User: The target is the bacterial flagellar protein FlbD: MIMLTKFNSKTNKKGEFVLNAEIIESIEETPDTVVTLTNGKKLIVEEPMEEIVKRTIKYRRALHQN

The starting design is an 88-residue minibinder: SMREAANKIIEAGRNAPPSSYFEYMIELAAFLETQIGGGLEDSAVKGYREILKAKKPKIVFLNVMRSLLNEAIEKKKAKEAAAAKAHQ

Structure prediction before any mutation:
């Protein structure tokens, strides 16, 4: 699980959420950071691609050490 | 060994659809970091950006995977050499 941030349109505030990184299919910057999930769902997040990749590696590395 | 385990991940990625390239790259980088203590994150980011802009992403994906393994091998050699000198 990794924590990411998206805009909550109902409160007009940024909202943190937890994503299962194992269902990330791809990440693009056009220019917003868009995460595509394996089910085809797309999420727009505040974090740059670099941060998402690093958090995903860190999470997956921790799983190997257990 | 690290090389043998990494090659299994690379071969699995070779047979995978492009929708799985991110997952296989992450799995390889994370596994390699457990073996060398970190240091592959910047290379993984740069490699993924190359995959995304590639006209032939499978070729670039496999090159990125092999490059990550080669970097890990070199970093492990350097750590082993440094450890050997510390015991002299």

How does it sit on the target?

Reply: It uses its second and third helices. On helix 2, F22, I26, A29 and A30 lie across a surface formed by the target's I24, I27, T56, I57, R60 and R61, while binder glutamates pair with those two arginines. On helix 3, V45, Y48 and L52 cover the area around target M49 and V53, and binder D42 and R49 form salt bridges with target K54 and E29, respectively. All structures and binding effects here are computed, with no experimental test behind them.

Each variant is compared with the template, the best design so far.

User: What does S19F do to the starting design?

Reply: S19, on binder helix 2, rests against E25 in a target strand. With phenylalanine there, predicted affinity is far lower. The ring still meets E25, while binder Y48 stops packing against target I27. A bulky aromatic group may be a poor neighbour for the glutamate, but the contacts don't explain so large a drop.

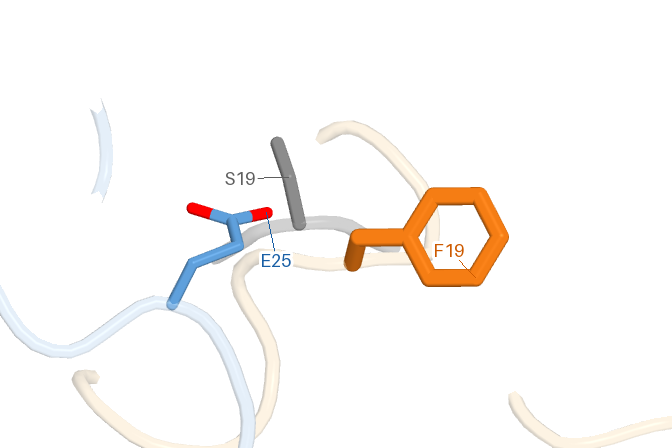
S19F beside target E25, with the old side chain in gray, the new one in orange and target residues in blue. Each close-up shows one of several predicted models, with close polar atoms joined by dashes; the description keeps to bonds found in a majority of the models.

User: Binder Y48 packs against target I27 and M49 and hydrogen-bonds to the I27 backbone. What happens with Y48Q?

Reply: The modelled interface deteriorates. Glutamine keeps the M49 contact but loses both interactions with I27, and binder L52 shifts from target M49 to E28. Tyrosine probably suits this site because its ring covers nonpolar surface while holding a hydroxyl within reach of the strand's backbone.

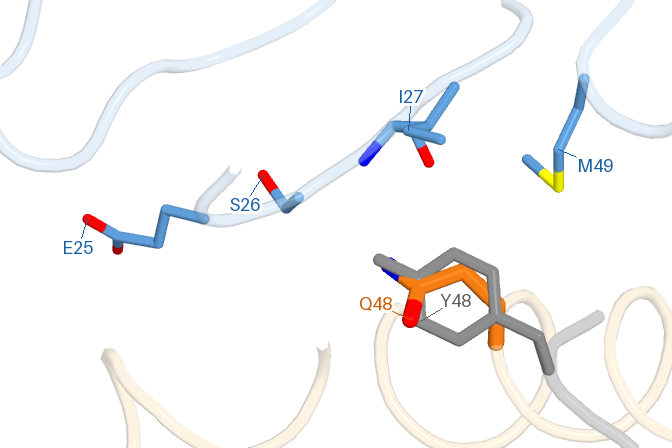
Y48Q with target E25, S26, I27 and M49.

User: And L52K, a turn further along helix 3?

Reply: The leucine leans on target M49. Replacing it gives higher predicted affinity, so L52K enters the template. Lysine makes a salt bridge with target E28, although binder Y48 loses its packing against target I27. Pairing a charge with this acidic strand seems to be worth more than the leucine's hydrophobic contact.

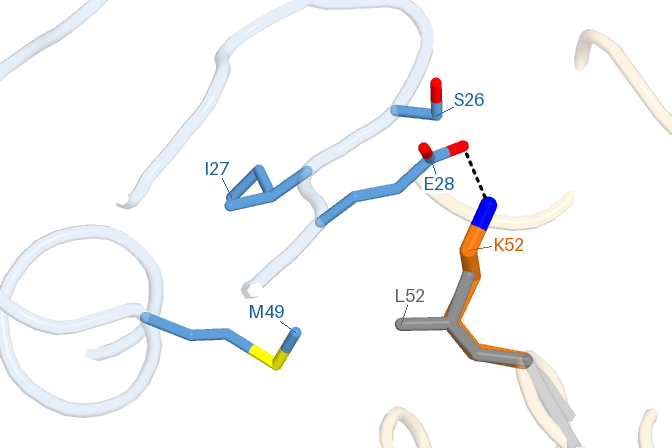
L52K with target S26, I27, E28 and M49.

User: Binder R49 pairs with target E29 and lies against target M49. How does R49K fare?

Reply: Predicted affinity is about the same, and the template keeps arginine. Lysine stays against M49 but makes no salt bridge, which suggests that this particular charge pair contributes little.

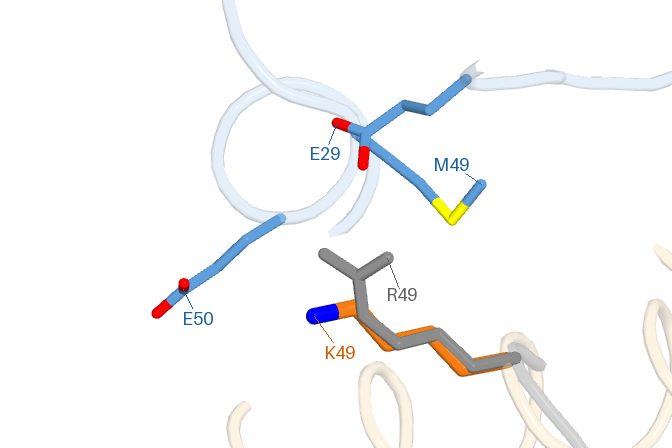
R49K near target E29, M49 and E50.

User: What about F22Q, on helix 2?

Reply: Binder F22 sits among target I24, I27 and T56. The modelled interface deteriorates sharply with this mutation. Glutamine finds no lasting partner, binder S19 loses target E25, and binder A29 and E41 both lose target I57. The ring likely acts as a hydrophobic anchor that also keeps other residues seated.

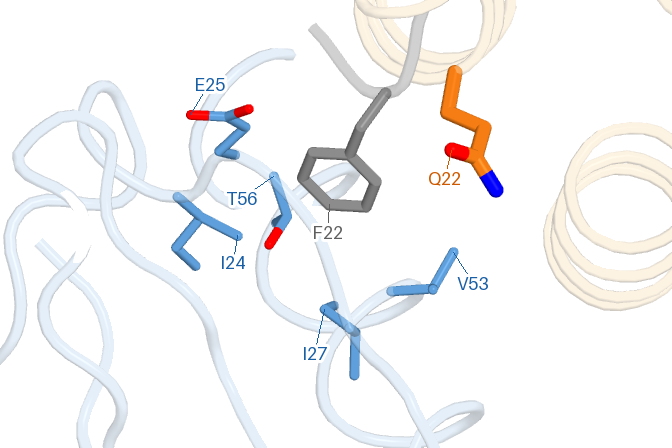
F22Q with target I24, E25, I27, V53 and T56.

User: Binder S19 touches target E25. What if the mutation is S19K?

Reply: There is little change in predicted affinity, so serine stays. Lysine lies against E25 without forming a salt bridge, and the hydrogen bond from binder E27 to target H64 disappears. Placing opposite charges side by side does not guarantee that they pair.

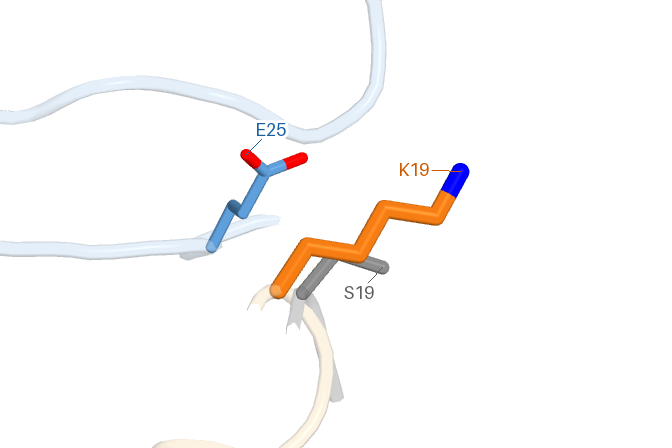
S19K next to target E25.

User: How does A30Y compare with the template?

Reply: A30, on binder helix 2, is tucked against target R60 and R61. This variant has much lower predicted affinity. Tyrosine contacts target R60 and H64, but binder E33 and T34 no longer pack against R61, and binder E27 loses its hydrogen bond to H64. The large ring probably props apart helices that alanine lets lie close together.

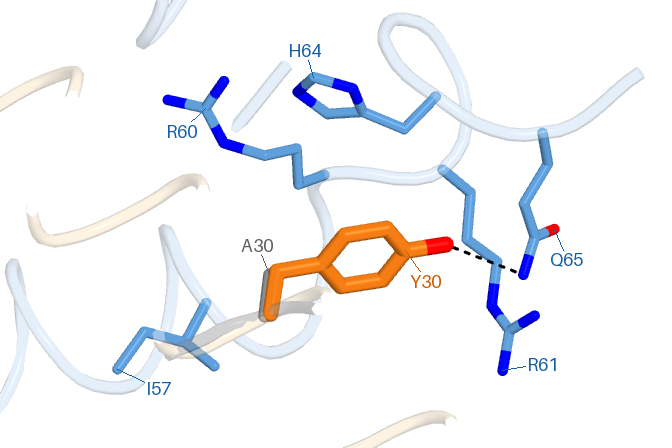
A30Y with target I57, R60, R61, H64 and Q65.

User: G38, in a binder loop, only grazes target R61. What comes of G38R?

Reply: Predicted affinity holds roughly level, and the mutation is not kept. The new arginine packs against R61, bringing two positive charges together, while binder E41 gains a salt bridge to that same target residue. The added contacts and the repulsion may cancel.

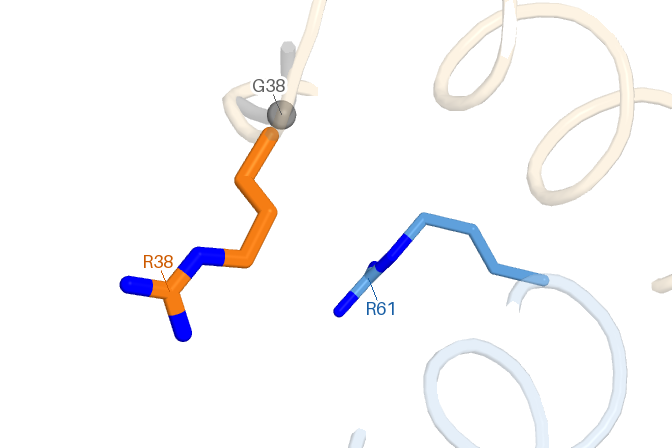
G38R beside target R61.

User: What does T34I do?

Reply: T34, on binder helix 2, touches target R61, H64 and Q65. With isoleucine the modelled interface improves, and T34I joins L52K in the template. The partners are unchanged, so the contacts alone don't explain the gain. Plausibly, isoleucine keeps threonine's branched shape while offering more nonpolar surface to the histidine ring and the neighbouring carbon chains.

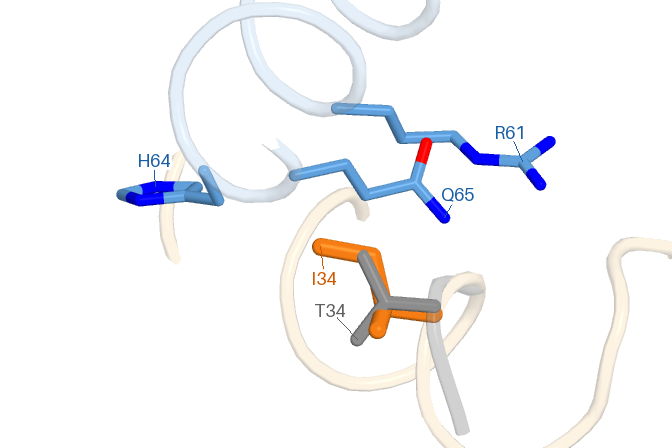
T34I with target R61, H64 and Q65.

User: Binder I26 lies against T56, I57 and R60 on the target helix. How does I26F turn out?

Reply: Predicted affinity is far lower. The modelled placement of this variant is too uncertain to describe its contacts. One possibility is that the rigid ring cannot fit the space isoleucine occupies.

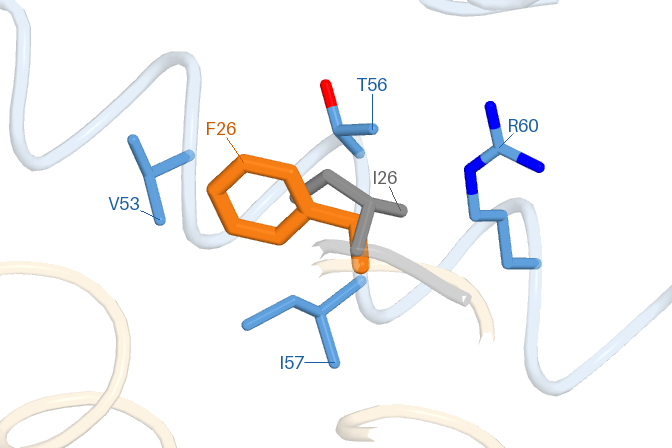
I26F with target V53, T56, I57 and R60.

User: And A30W, where the binder's alanine meets target R60 and R61?

Reply: The modelled interface deteriorates badly. Tryptophan touches both arginines and adds target H64, so a longer list of partners need not mean a better fit. As with tyrosine, the likely problem is too much bulk where the helices approach closely.

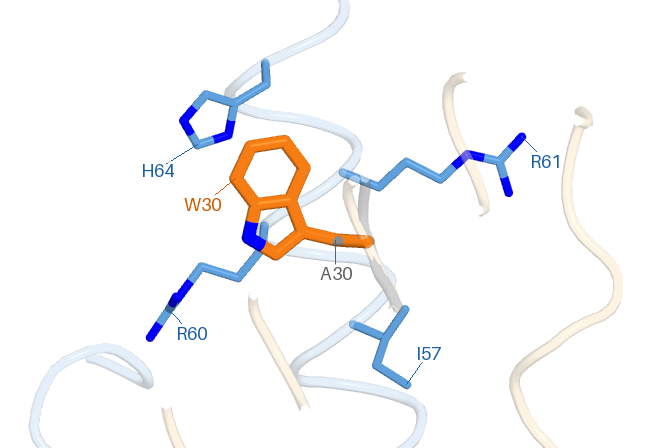
A30W with target I57, R60, R61 and H64.

User: What does S19K do now that the template carries T34I?

Reply: The serine still rests on target E25, and swapping it again leaves predicted affinity essentially unchanged. Lysine keeps that contact, and binder F22 now touches E25 too, apparently to little effect. The template retains serine.

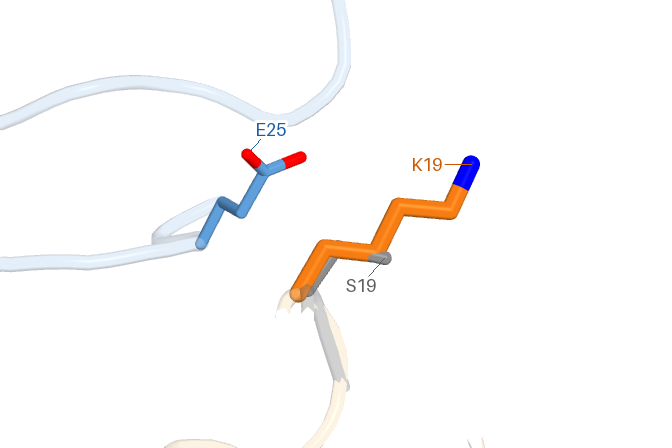
S19K and target E25, on the template carrying T34I.

User: Binder F22 contacts target I24, I27 and T56. What happens with F22W?

Reply: Predicted affinity is lower, so phenylalanine stays. Tryptophan keeps those partners and also reaches target E25, I52 and V53. The penalty is milder than with glutamine, suggesting that an aromatic ring preserves part of the anchoring but that the larger one fits less comfortably.

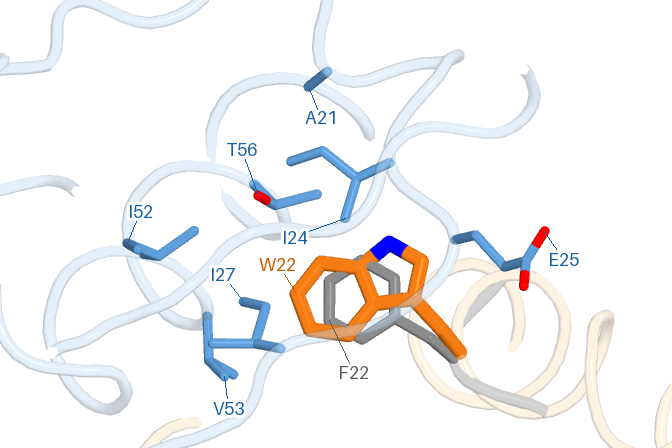
F22W with target I24, E25, I27, I52, V53 and T56.

User: How about S19T, at the serine beside target E25?

Reply: The modelled interface is neither better nor worse, and the template stands. Threonine touches E25 just as serine does. This position seems to accept polar side chains of different lengths, in contrast to phenylalanine.

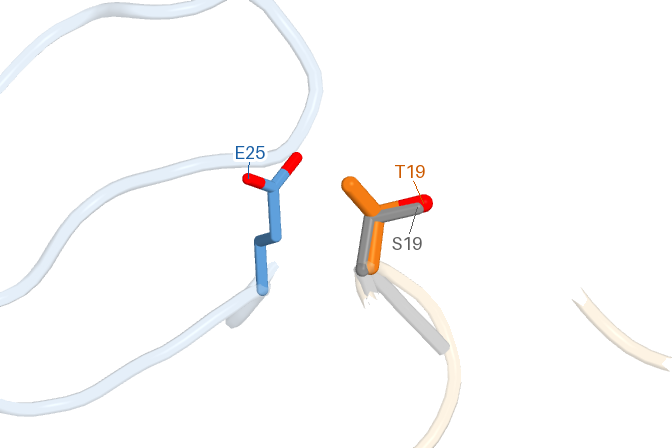
S19T alongside target E25.

User: What is the effect of I26L?

Reply: The binder's isoleucine packs against target T56, I57 and R60. With its isomer leucine, predicted affinity is much lower. Leucine touches the same residues, but binder F22 trades target T56 for E25, binder E23 loses its salt bridge to target R60, and binder E41 leaves target K58. Moving the side chain's branch point appears to be enough to disturb the surrounding fit.

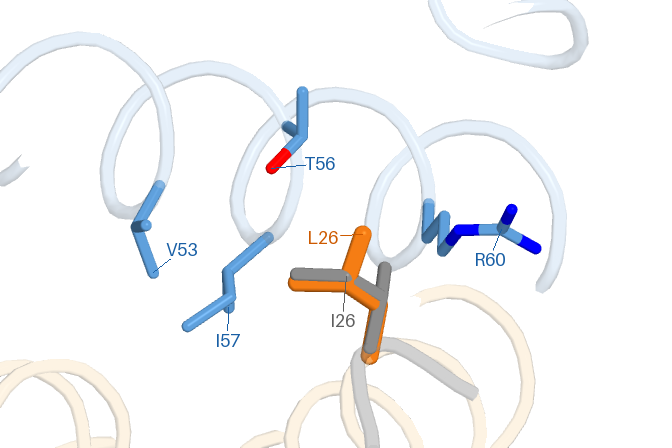
I26L with target V53, T56, I57 and R60.

User: And F22N, replacing the ring that meets target I24, I27 and T56?

Reply: Here the modelled interface deteriorates severely. Asparagine makes no stable contact with the target. As with glutamine, binder S19 loses target E25 and binder A29 and E41 lose target I57, while binder Y48 picks up target V53. Both amides point to a need for hydrophobic bulk on this patch.

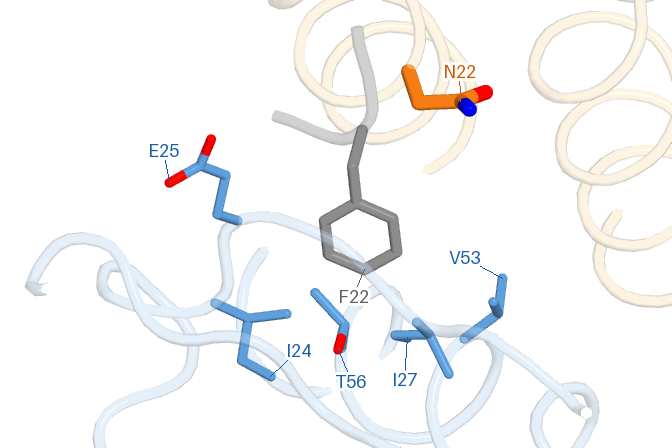
F22N with target I24, E25, I27, V53 and T56.

User: What does I26N do at the isoleucine facing target T56, I57 and R60?

Reply: Predicted affinity is lower, though the drop is smaller than with leucine or phenylalanine. Asparagine keeps the same neighbours and hydrogen-bonds to target T56 and R60, while binder E23 loses its salt bridge to R60. The new bonds may partly offset the loss of isoleucine's shape, which seems to matter more than hydrophobicity alone. Isoleucine remains in the template.

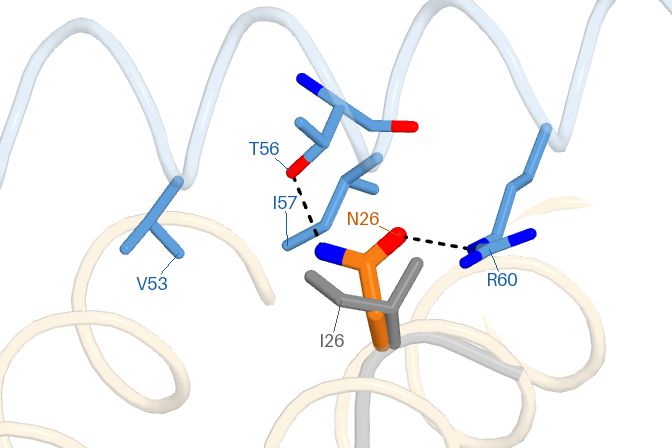
I26N with target V53, T56, I57 and R60.

User: Binder E23, on helix 2, forms that salt bridge with target R60. How does E23Q fare?

Reply: The modelled interface improves, and E23Q is carried into the template. Glutamine holds R60 through a hydrogen bond, bonds to the backbone of target A21 and I24, and packs against target E22. Binder E41 loses its contact with target K58. Unlike a carboxylate, the amide can donate hydrogen bonds as well as accept them, which probably lets it engage the target loop. Removing a negative charge near E22 may also help.

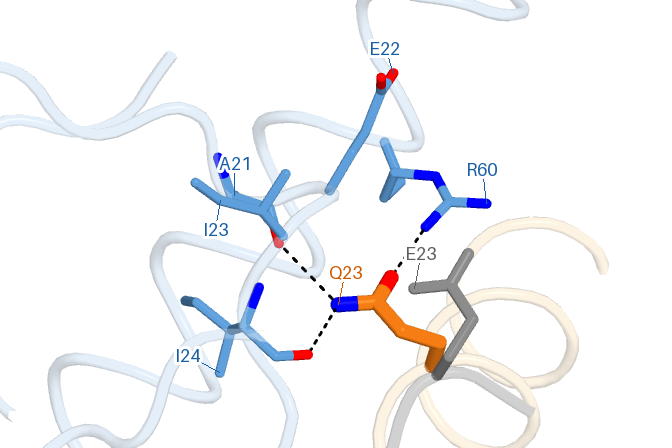
E23Q with target A21, E22, I23, I24 and R60.

User: What about A54G?

Reply: A54 lies in a binder loop and has no consistent contact with the target. Predicted affinity hardly moves, so alanine stays. Glycine has no steady partner either, and a new salt bridge between binder E41 and target K58 brings no evident benefit.

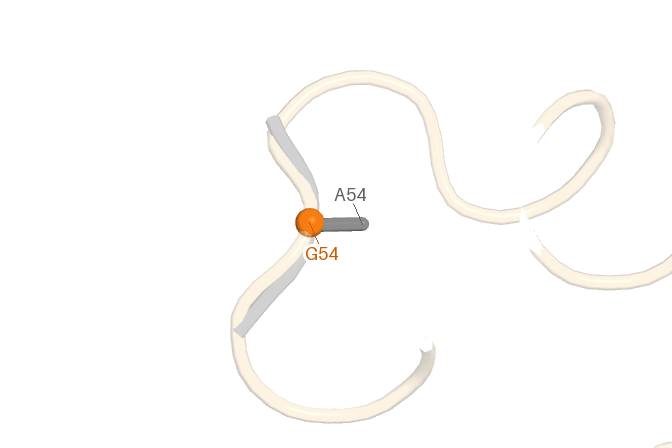
A54G in a binder loop, with no target residue close enough to be drawn.

User: Which design comes out best overall?

Reply: The template carrying L52K, T34I and E23Q. Its predicted affinity is far higher than the starting design's, and its interface is modelled with confidence.

Its sequence is: SMREAANKIIEAGRNAPPSSYFQYMIELAAFLEIQIGGGLEDSAVKGYREIKKAKKPKIVFLNVMRSLLNEAIEKKKAKEAAAAKAHQ

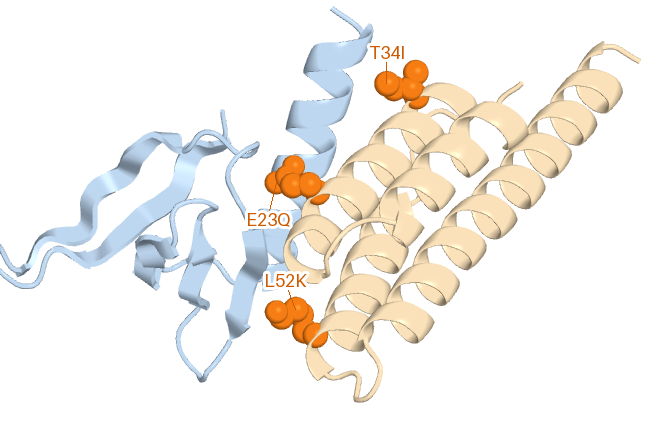
The whole final complex, with the target in pale blue, the binder in pale orange and the side chains that differ from the start as orange spheres.

User: So what does this target want from a binder?

Reply: The predictions favor a closely fitted core on binder helix 2: phenylalanine at 22 against target I24, I27 and T56, isoleucine at 26 against target T56, I57 and R60, and a small alanine at 30 beside target R60 and R61. On helix 3, they favor tyrosine at 48, which reaches the backbone of target I27.

Around that core, they prefer a neutral amide at binder position 23 to hydrogen-bond with the target loop and R60, a branched hydrophobic residue at 34 against target R61, H64 and Q65, and lysine at 52 to pair with target E28. Binder positions 38, 49 and 54 tolerate the mutations tried, and 19 accepts serine, threonine or lysine.

They disfavor phenylalanine at binder position 19, large rings at 30, amides or tryptophan at 22, glutamine at 48, and every replacement tried at 26, even leucine. In these models, the gains come from matching the chemistry around the core while leaving its shape intact.